# Fitting a minibinder to a Fido domain

A long, positively charged arginine stands beside a largely nonpolar helical surface on the target, a Fido domain-containing protein from Actinomycetes. A 70-residue minibinder starts out modelled against this site.

Target sequence: MTDEPGRPRGGDTSADPLGLGPAPGAAEVSVRLGALAELLASSKAPAVVLGAIVHAELVVLRPFGVADGVVARAAERLTLIEHGLDPKSLVVVEVGHLEAGAGYVEGLRGYSGGTRDGVVGWVAHCAEAIVLGARETTAICEALSR

Starting binder: QYTVILEQDLKDKGYKIYLVEDDDGERRWVVAPADIPDIDDYENVEVFTAEEFAQFLSDHDNEDVWDFAR

All structures and binding effects here are computed, not measured. Each round mutates the binder and is compared with the working design, the best so far, which changes only when a variant is predicted to beat it.

## Round 1: A to P at position 50, D to G at position 61

Problem: Binder A50, in the first helix, rests against target A127 and E128. D61, in a loop, has no lasting partner. What do these mutations do?

Solution: The variant is expected to be a much stronger binder and becomes the working design. P50 keeps the same partners, G61 grazes target R116, and binder L6 loses target A134. Contacts explain little here, though proline may steady the helix start while glycine eases a turn.

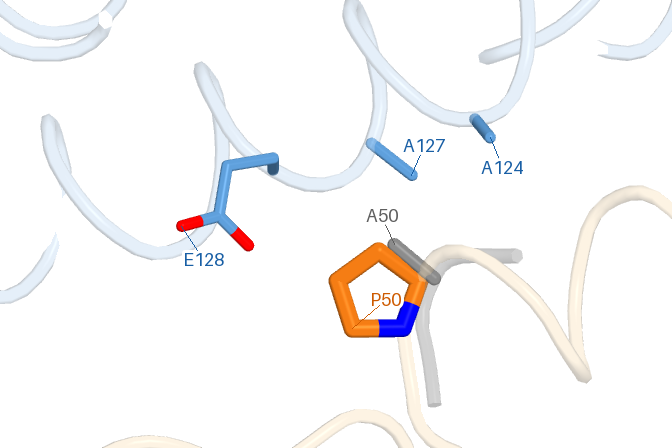
A to P at position 50 near target A124, A127 and E128, with the old side chain gray, the new one orange and target residues blue. These views use one predicted model apiece and draw its polar contacts as dashes; the text follows the consensus of the predictions, so the two can differ.

## Round 2: Y to F at position 2, W to E at position 66, A to V at position 69

Problem: Binder Y2, in a loop, touches target K88. In the second helix, W66 covers target R116, V119, V120 and V123, while A69 meets Y111 and V119. How does the variant fare?

Solution: A much weaker binder is expected, with no reliable placement. Putting a charge where tryptophan covered three valines is the likeliest cause, though it is not tested alone.

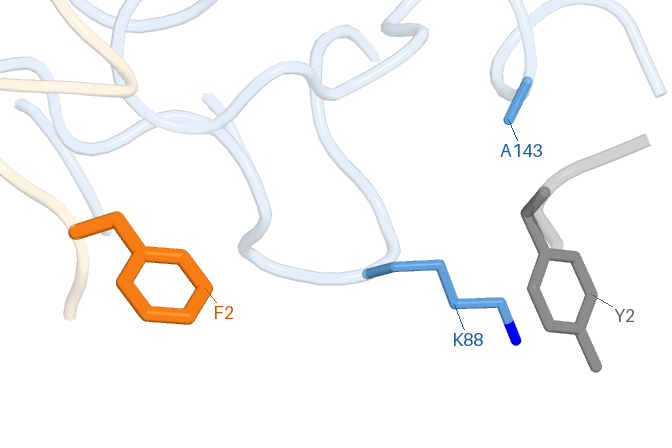
Y to F at position 2, overlaid on the earlier pose near target K88 and A143.

## Round 3: Y to F at position 15, S to R at position 58, F to E at position 68

Problem: Binder Y15, on the second strand, touches target A134 and R135. S58, in the first helix, hydrogen-bonds to target R116. F68, in the second, nestles among target A35, L36, L39, I53 and E57. What follows?

Solution: This is expected to be a far weaker binder, and its position is uncertain. Like charges may clash twice: binder R58 with target R116, and binder E68 with target E57.

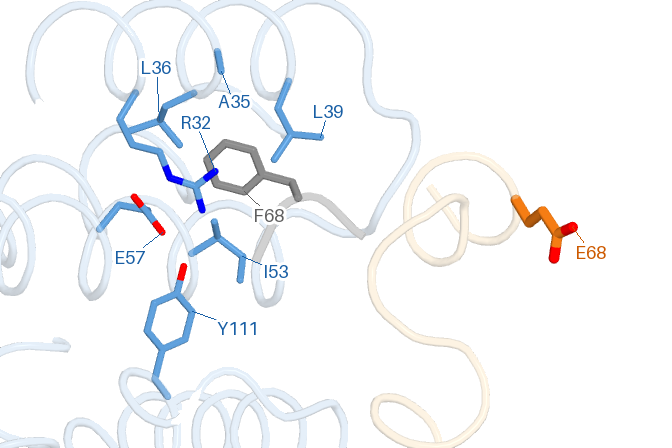
F to E at position 68, overlaid on the earlier pose near target L36, L39, I53 and E57.

## Round 4: D to N at position 38, A to V at position 54, A to W at position 69

Problem: Binder loop residue D38 has no regular partner. A54, in the first helix, meets target V120, V123 and A124, and A69 meets Y111 and V119. What is the effect?

Solution: The prediction is a much weaker binder. N38 stays free, V54 loses target V120, and W69 trades target Y111 for G114. The binder shifts, breaking a hydrogen bond from S58 to target R116. Added bulk at either alanine may push the helices away.

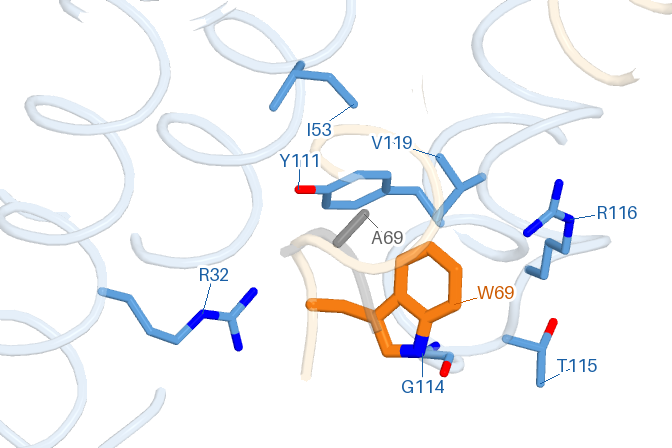
A to W at position 69 near target Y111, G114 and V119.

## Round 5: Q to P at position 55, F to W at position 68

Problem: Binder Q55, midway along the first helix, grazes target V120. F68 sits against target L36, L39, I53 and their neighbors. Stronger or weaker?

Solution: It is expected to be a much weaker binder, without a dependable pose. A mid-helix proline disrupts backbone hydrogen bonding, and tryptophan may overfill the pocket; either could be responsible.

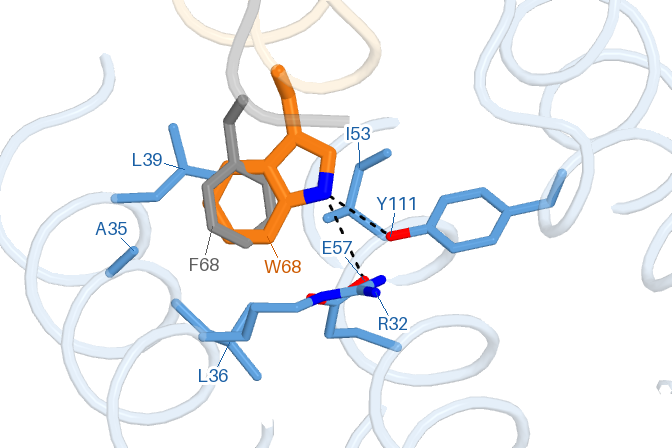
F to W at position 68 near target L36, L39 and I53.

## Round 6: L to E at position 10, P to I at position 50, D to Q at position 64

Problem: Binder L10, on the first strand, touches target T138, and P50 meets A127 and E128. D64, in the second helix, touches target L39 and hydrogen-bonds to S43. What happens?

Solution: A far weaker binder is expected, and no convincing pose emerges. All three mutations alter interface residues, so the cause remains unresolved.

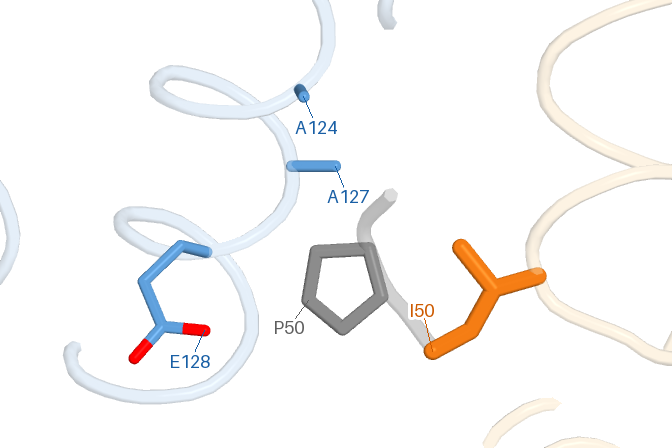
P to I at position 50, overlaid on the earlier pose near target A124, A127 and E128.

## Round 7: R to W at position 27, E to K at position 51, S to F at position 58

Problem: Binder R27, on the third strand, lacks a lasting partner. In the first helix, E51 grazes target A124 and S58 hydrogen-bonds to R116. How does the variant compare?

Solution: It is expected to be a much stronger binder and becomes the working design. W27 lies on target V131, A134 and R135, F58 covers V119, V120 and V123, and K51 still grazes A124. As the pose shifts, binder L6 gains target L85, D86 and V91, while binder Y15 and I17 lose contacts. The two rings probably help by burying nonpolar surface, though neither is tested alone.

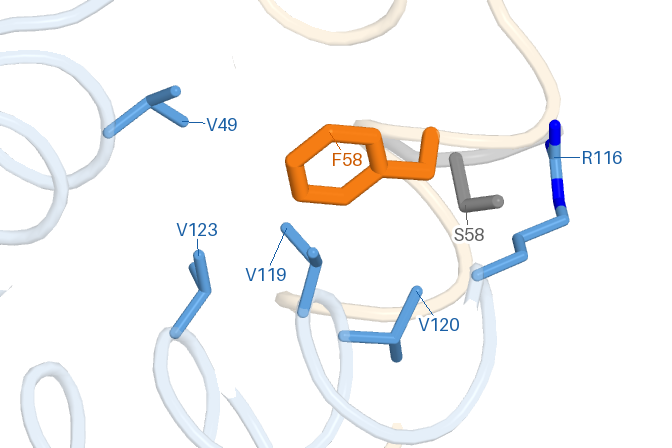
S to F at position 58 near target R116, V119, V120 and V123.

## Round 8: D to Y at position 9, A to V at position 69

Problem: Binder D9, on the first strand, has no steady partner, while A69 meets target Y111 and V119. What is the result?

Solution: The variant is expected to be a comparable binder and is not kept. Y9 finds no partner, and V69 retains target Y111 while swapping V119 for I53. Valine appears to fit here.

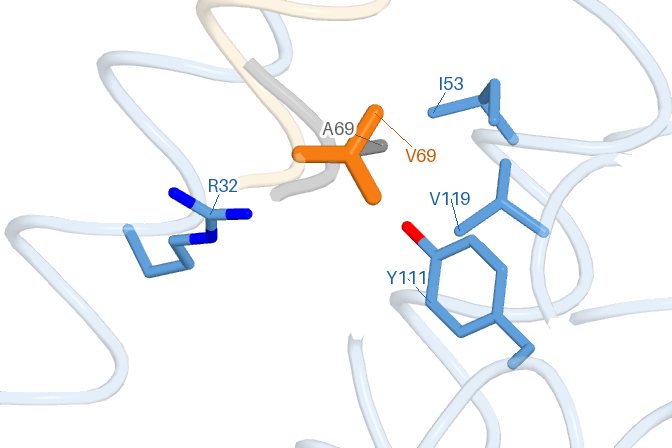
A to V at position 69 near target I53, Y111 and V119.

## Round 9: F to V at position 68, R to Y at position 70

Problem: Binder F68 touches target R32, A35, L36, L39, I53 and E57, with a backbone hydrogen bond to R32. The final residue, R70, grazes target G114. What changes?

Solution: An equally strong binder is expected, give or take, so the working design stays. V68 keeps only target L39 and E57, Y70 rests on G114 and R116, and binder F58 and W66 change some partners. The new packing may offset the lost packing.

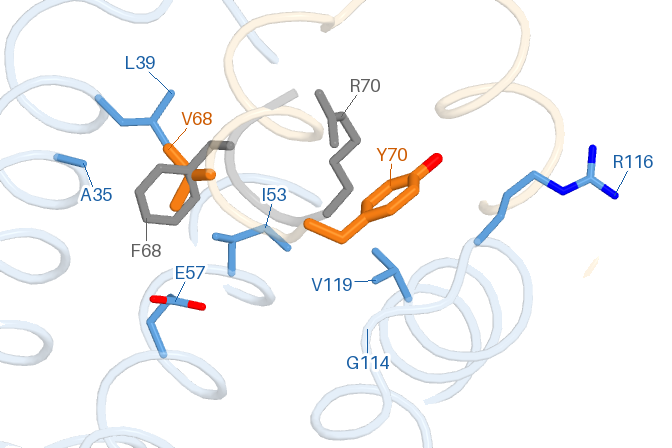
F to V at position 68 and R to Y at position 70 near target L39, E57, G114 and R116.

## Round 10: Q to G at position 1, F to Y at position 56, A to V at position 69

Problem: Neither binder Q1, at the chain's start, nor F56, in the first helix, has a steady target partner. A69 meets target Y111 and V119. What is the outcome?

Solution: This is expected to be a much weaker binder. G1 grazes target C141 and E142, Y56 has no partner, and V69 adds target I53. The pose shifts, bringing binder Y15 onto the target but pulling L6 off target L85, D86 and V91. Since valine is tolerated in round 8, suspicion falls on the other mutations.

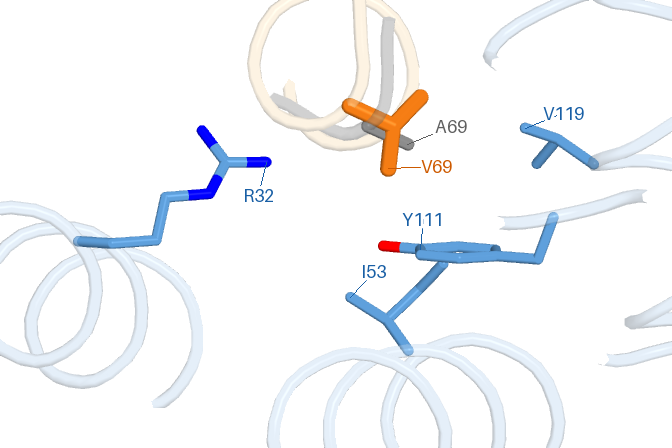
A to V at position 69 near target I53, Y111 and V119.

## Round 11: K to Q at position 13, F to Y at position 56, A to V at position 69

Problem: Binder K13, in a loop, leans on target K44. F56 has no target partner, and A69 meets target Y111 and V119. How does this combination do?

Solution: Again a much weaker binder is expected. Q13 and Y56 lack partners, V69 keeps only target Y111, and binder L6 lets go as Y15 moves in. Rounds 10 and 11 share Y56, so its added hydroxyl may disturb the binder's own packing.

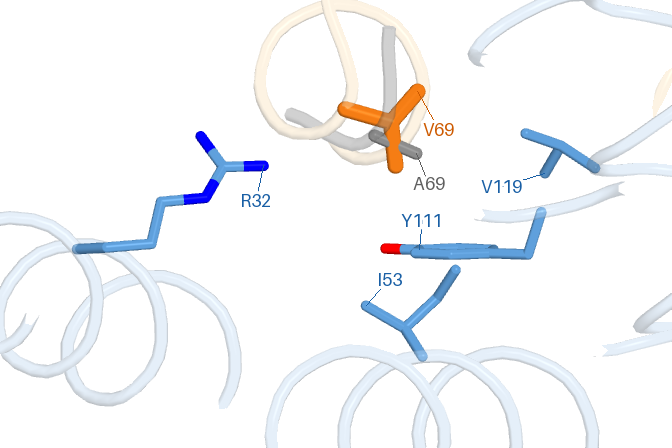
A to V at position 69 beside target R32, I53, Y111 and V119.

## Round 12: D to E at position 59, A to G at position 69

Problem: Binder D59, in the first helix, forms a salt bridge with target R116. A69 touches target Y111 and V119. What do the mutations bring?

Solution: They are expected to give a far weaker binder. The pose is different, and neither new residue holds a contact. Glycine may loosen the helix and leave a gap, while the longer glutamate may misplace the charge.

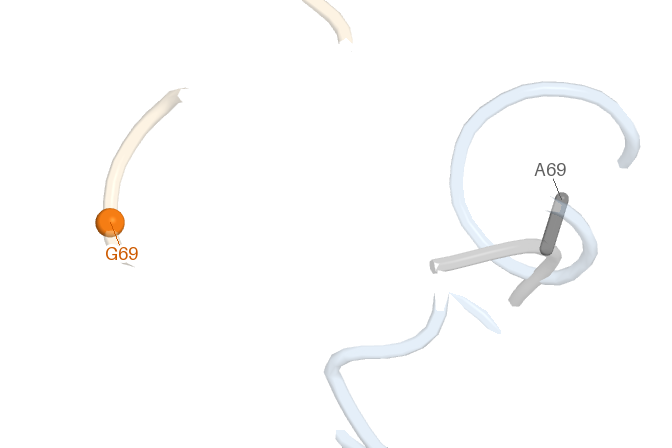
A to G at position 69, with the old binder overlaid on the new pose and no target residue near enough to draw.

## Round 13: F to Y at position 58, D to N at position 64

Problem: Binder F58 covers target V119, V120 and V123. D64 touches target L39 and hydrogen-bonds to S43. Does predicted binding change?

Solution: Yes, a much weaker binder is expected. Y58 touches target R116 and V120 instead, N64 loses both partners, and the pose shifts, detaching binder L6 as Y15 and I17 gain contacts. A hydroxyl may sit poorly among valines, and an amide may accept the serine's hydrogen bond less well than a carboxylate.

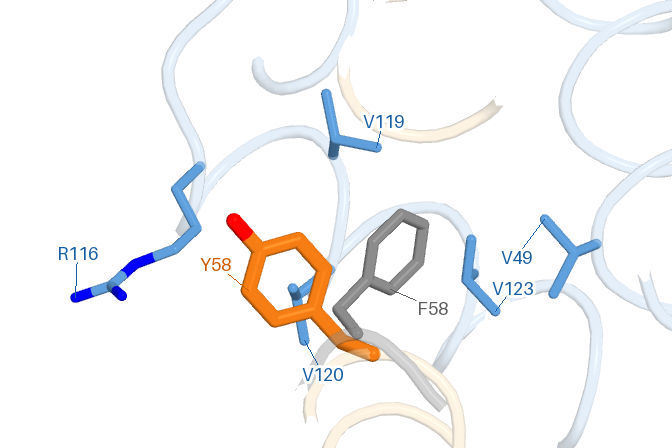
F to Y at position 58 near target R116, V119, V120 and V123.

## Round 14: K to Q at position 13, K to R at position 16, L to F at position 57

Problem: Binder K13 leans on target K44, and K16, on the second strand, has no partner. L57, in the first helix, touches target V49. Which way does this go?

Solution: The variant is expected to be a weaker binder. Yet Q13 hydrogen-bonds to the backbone of target K44, F57 adds target P46, and R16 stays free. These contacts do not explain the decline.

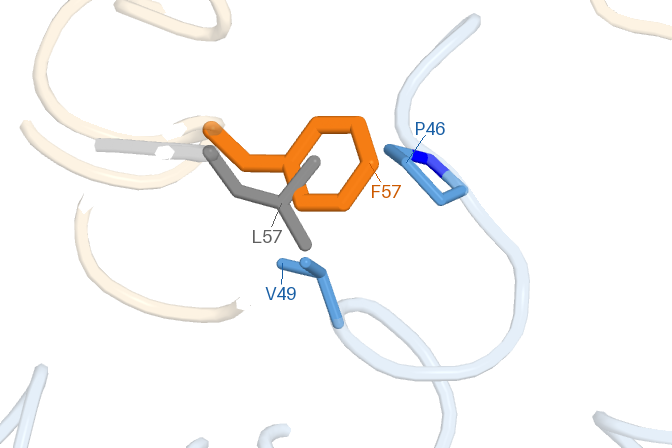
L to F at position 57 near target P46 and V49.

## Round 15: W to I at position 27, A to M at position 69

Problem: Binder W27 lies across target V131, A134 and R135, and A69 meets Y111 and V119. What is the prediction?

Solution: A much weaker binder is expected, with no trustworthy placement. Isoleucine may cover too little of tryptophan's patch, and methionine may be too long for its space.

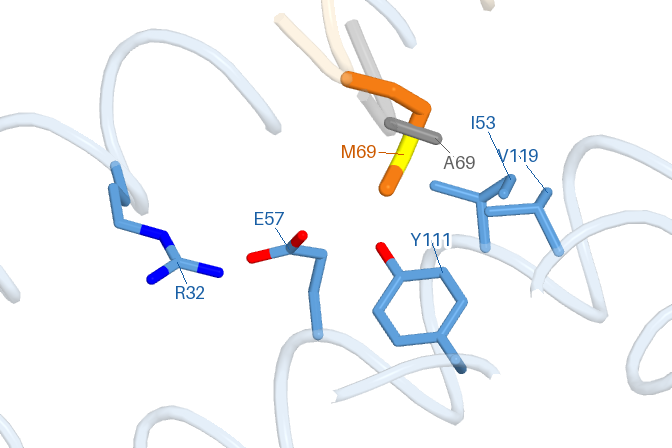
A to M at position 69 near target I53, Y111 and V119.

## Round 16: V to F at position 65, W to Y at position 66, A to Q at position 69

Problem: In the binder's second helix, V65 touches target V49 and I53, W66 touches T115, R116 and V119, and A69 touches Y111 and V119. How does the variant fare?

Solution: It is expected to be a far weaker binder, and its pose is unresolved. Reshaping three close-packed side chains probably spoils this helix's fit.

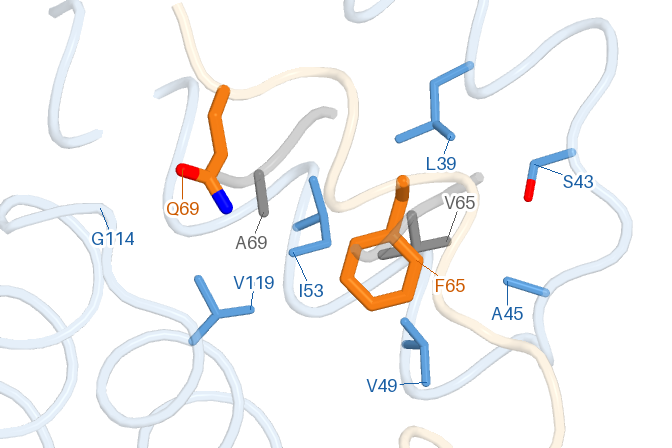
V to F at position 65 and A to Q at position 69 near target V49, I53 and V119.

## Round 17: A to Q at position 54, R to F at position 70

Problem: Binder A54 sits against target V123 and A124, while R70 grazes G114. What do these mutations do?

Solution: They are expected to make a much weaker binder, with no reliable pose. Since round 9 tolerates a ring at position 70, the likelier cause is glutamine crowding a tight nonpolar spot.

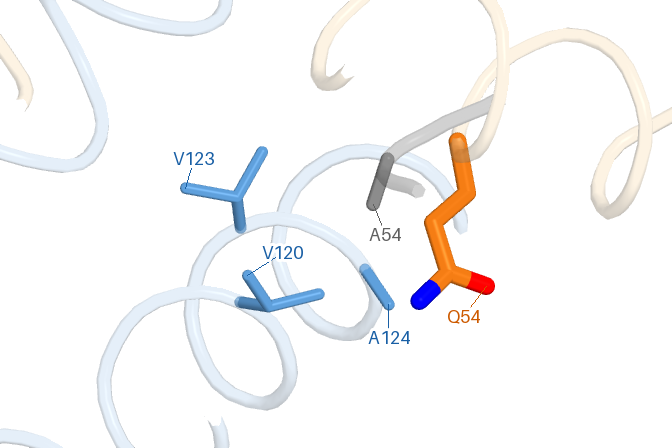
A to Q at position 54 near target V120, V123 and A124.

## What this target wants from a binder

The best design comes from round 7, combining its three mutations with the two from round 1. It has a confidently modelled interface and is expected to be a much stronger binder than the start.

Final binder: QYTVILEQDLKDKGYKIYLVEDDDGEWRWVVAPADIPDIDDYENVEVFTPKEFAQFLFDHGNEDVWDFAR

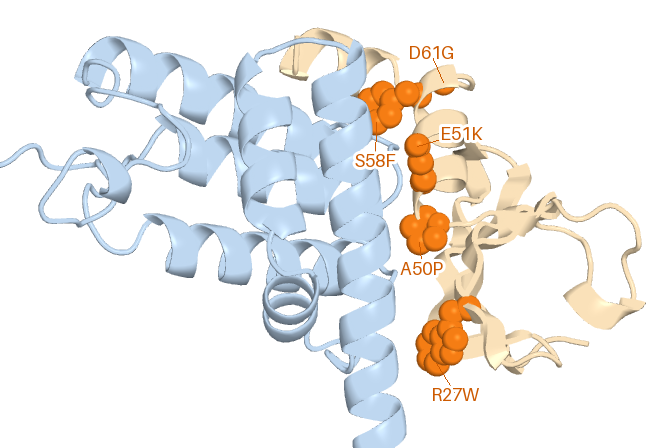
The final complex, with the target pale blue, the binder pale orange and side chains that differ from the start as orange spheres.

The predictions favor aromatic rings over the target's nonpolar surface: binder W27 and W29 around target V131, F58 on V119, V120 and V123, and W66 beside R116. Binder F68 fills the pocket by target L39 and I53, though valine is tolerated there when paired with Y70. Aliphatic binder residues complete the packing, with L6 on target L85 and V91, P50 on A127, and L57 and V65 on V49.

Close approaches appear to need small side chains: alanine at binder position 54, and alanine or valine at 69. At the rim, the predictions favor keeping binder D59 paired with target R116 and D64 with target S43.

Although every round combines mutations, the pattern argues against charges at binder positions 66 and 68, tyrosine at 56 or 58, a mid-helix proline, added bulk at 54, and glycine or long side chains at 69.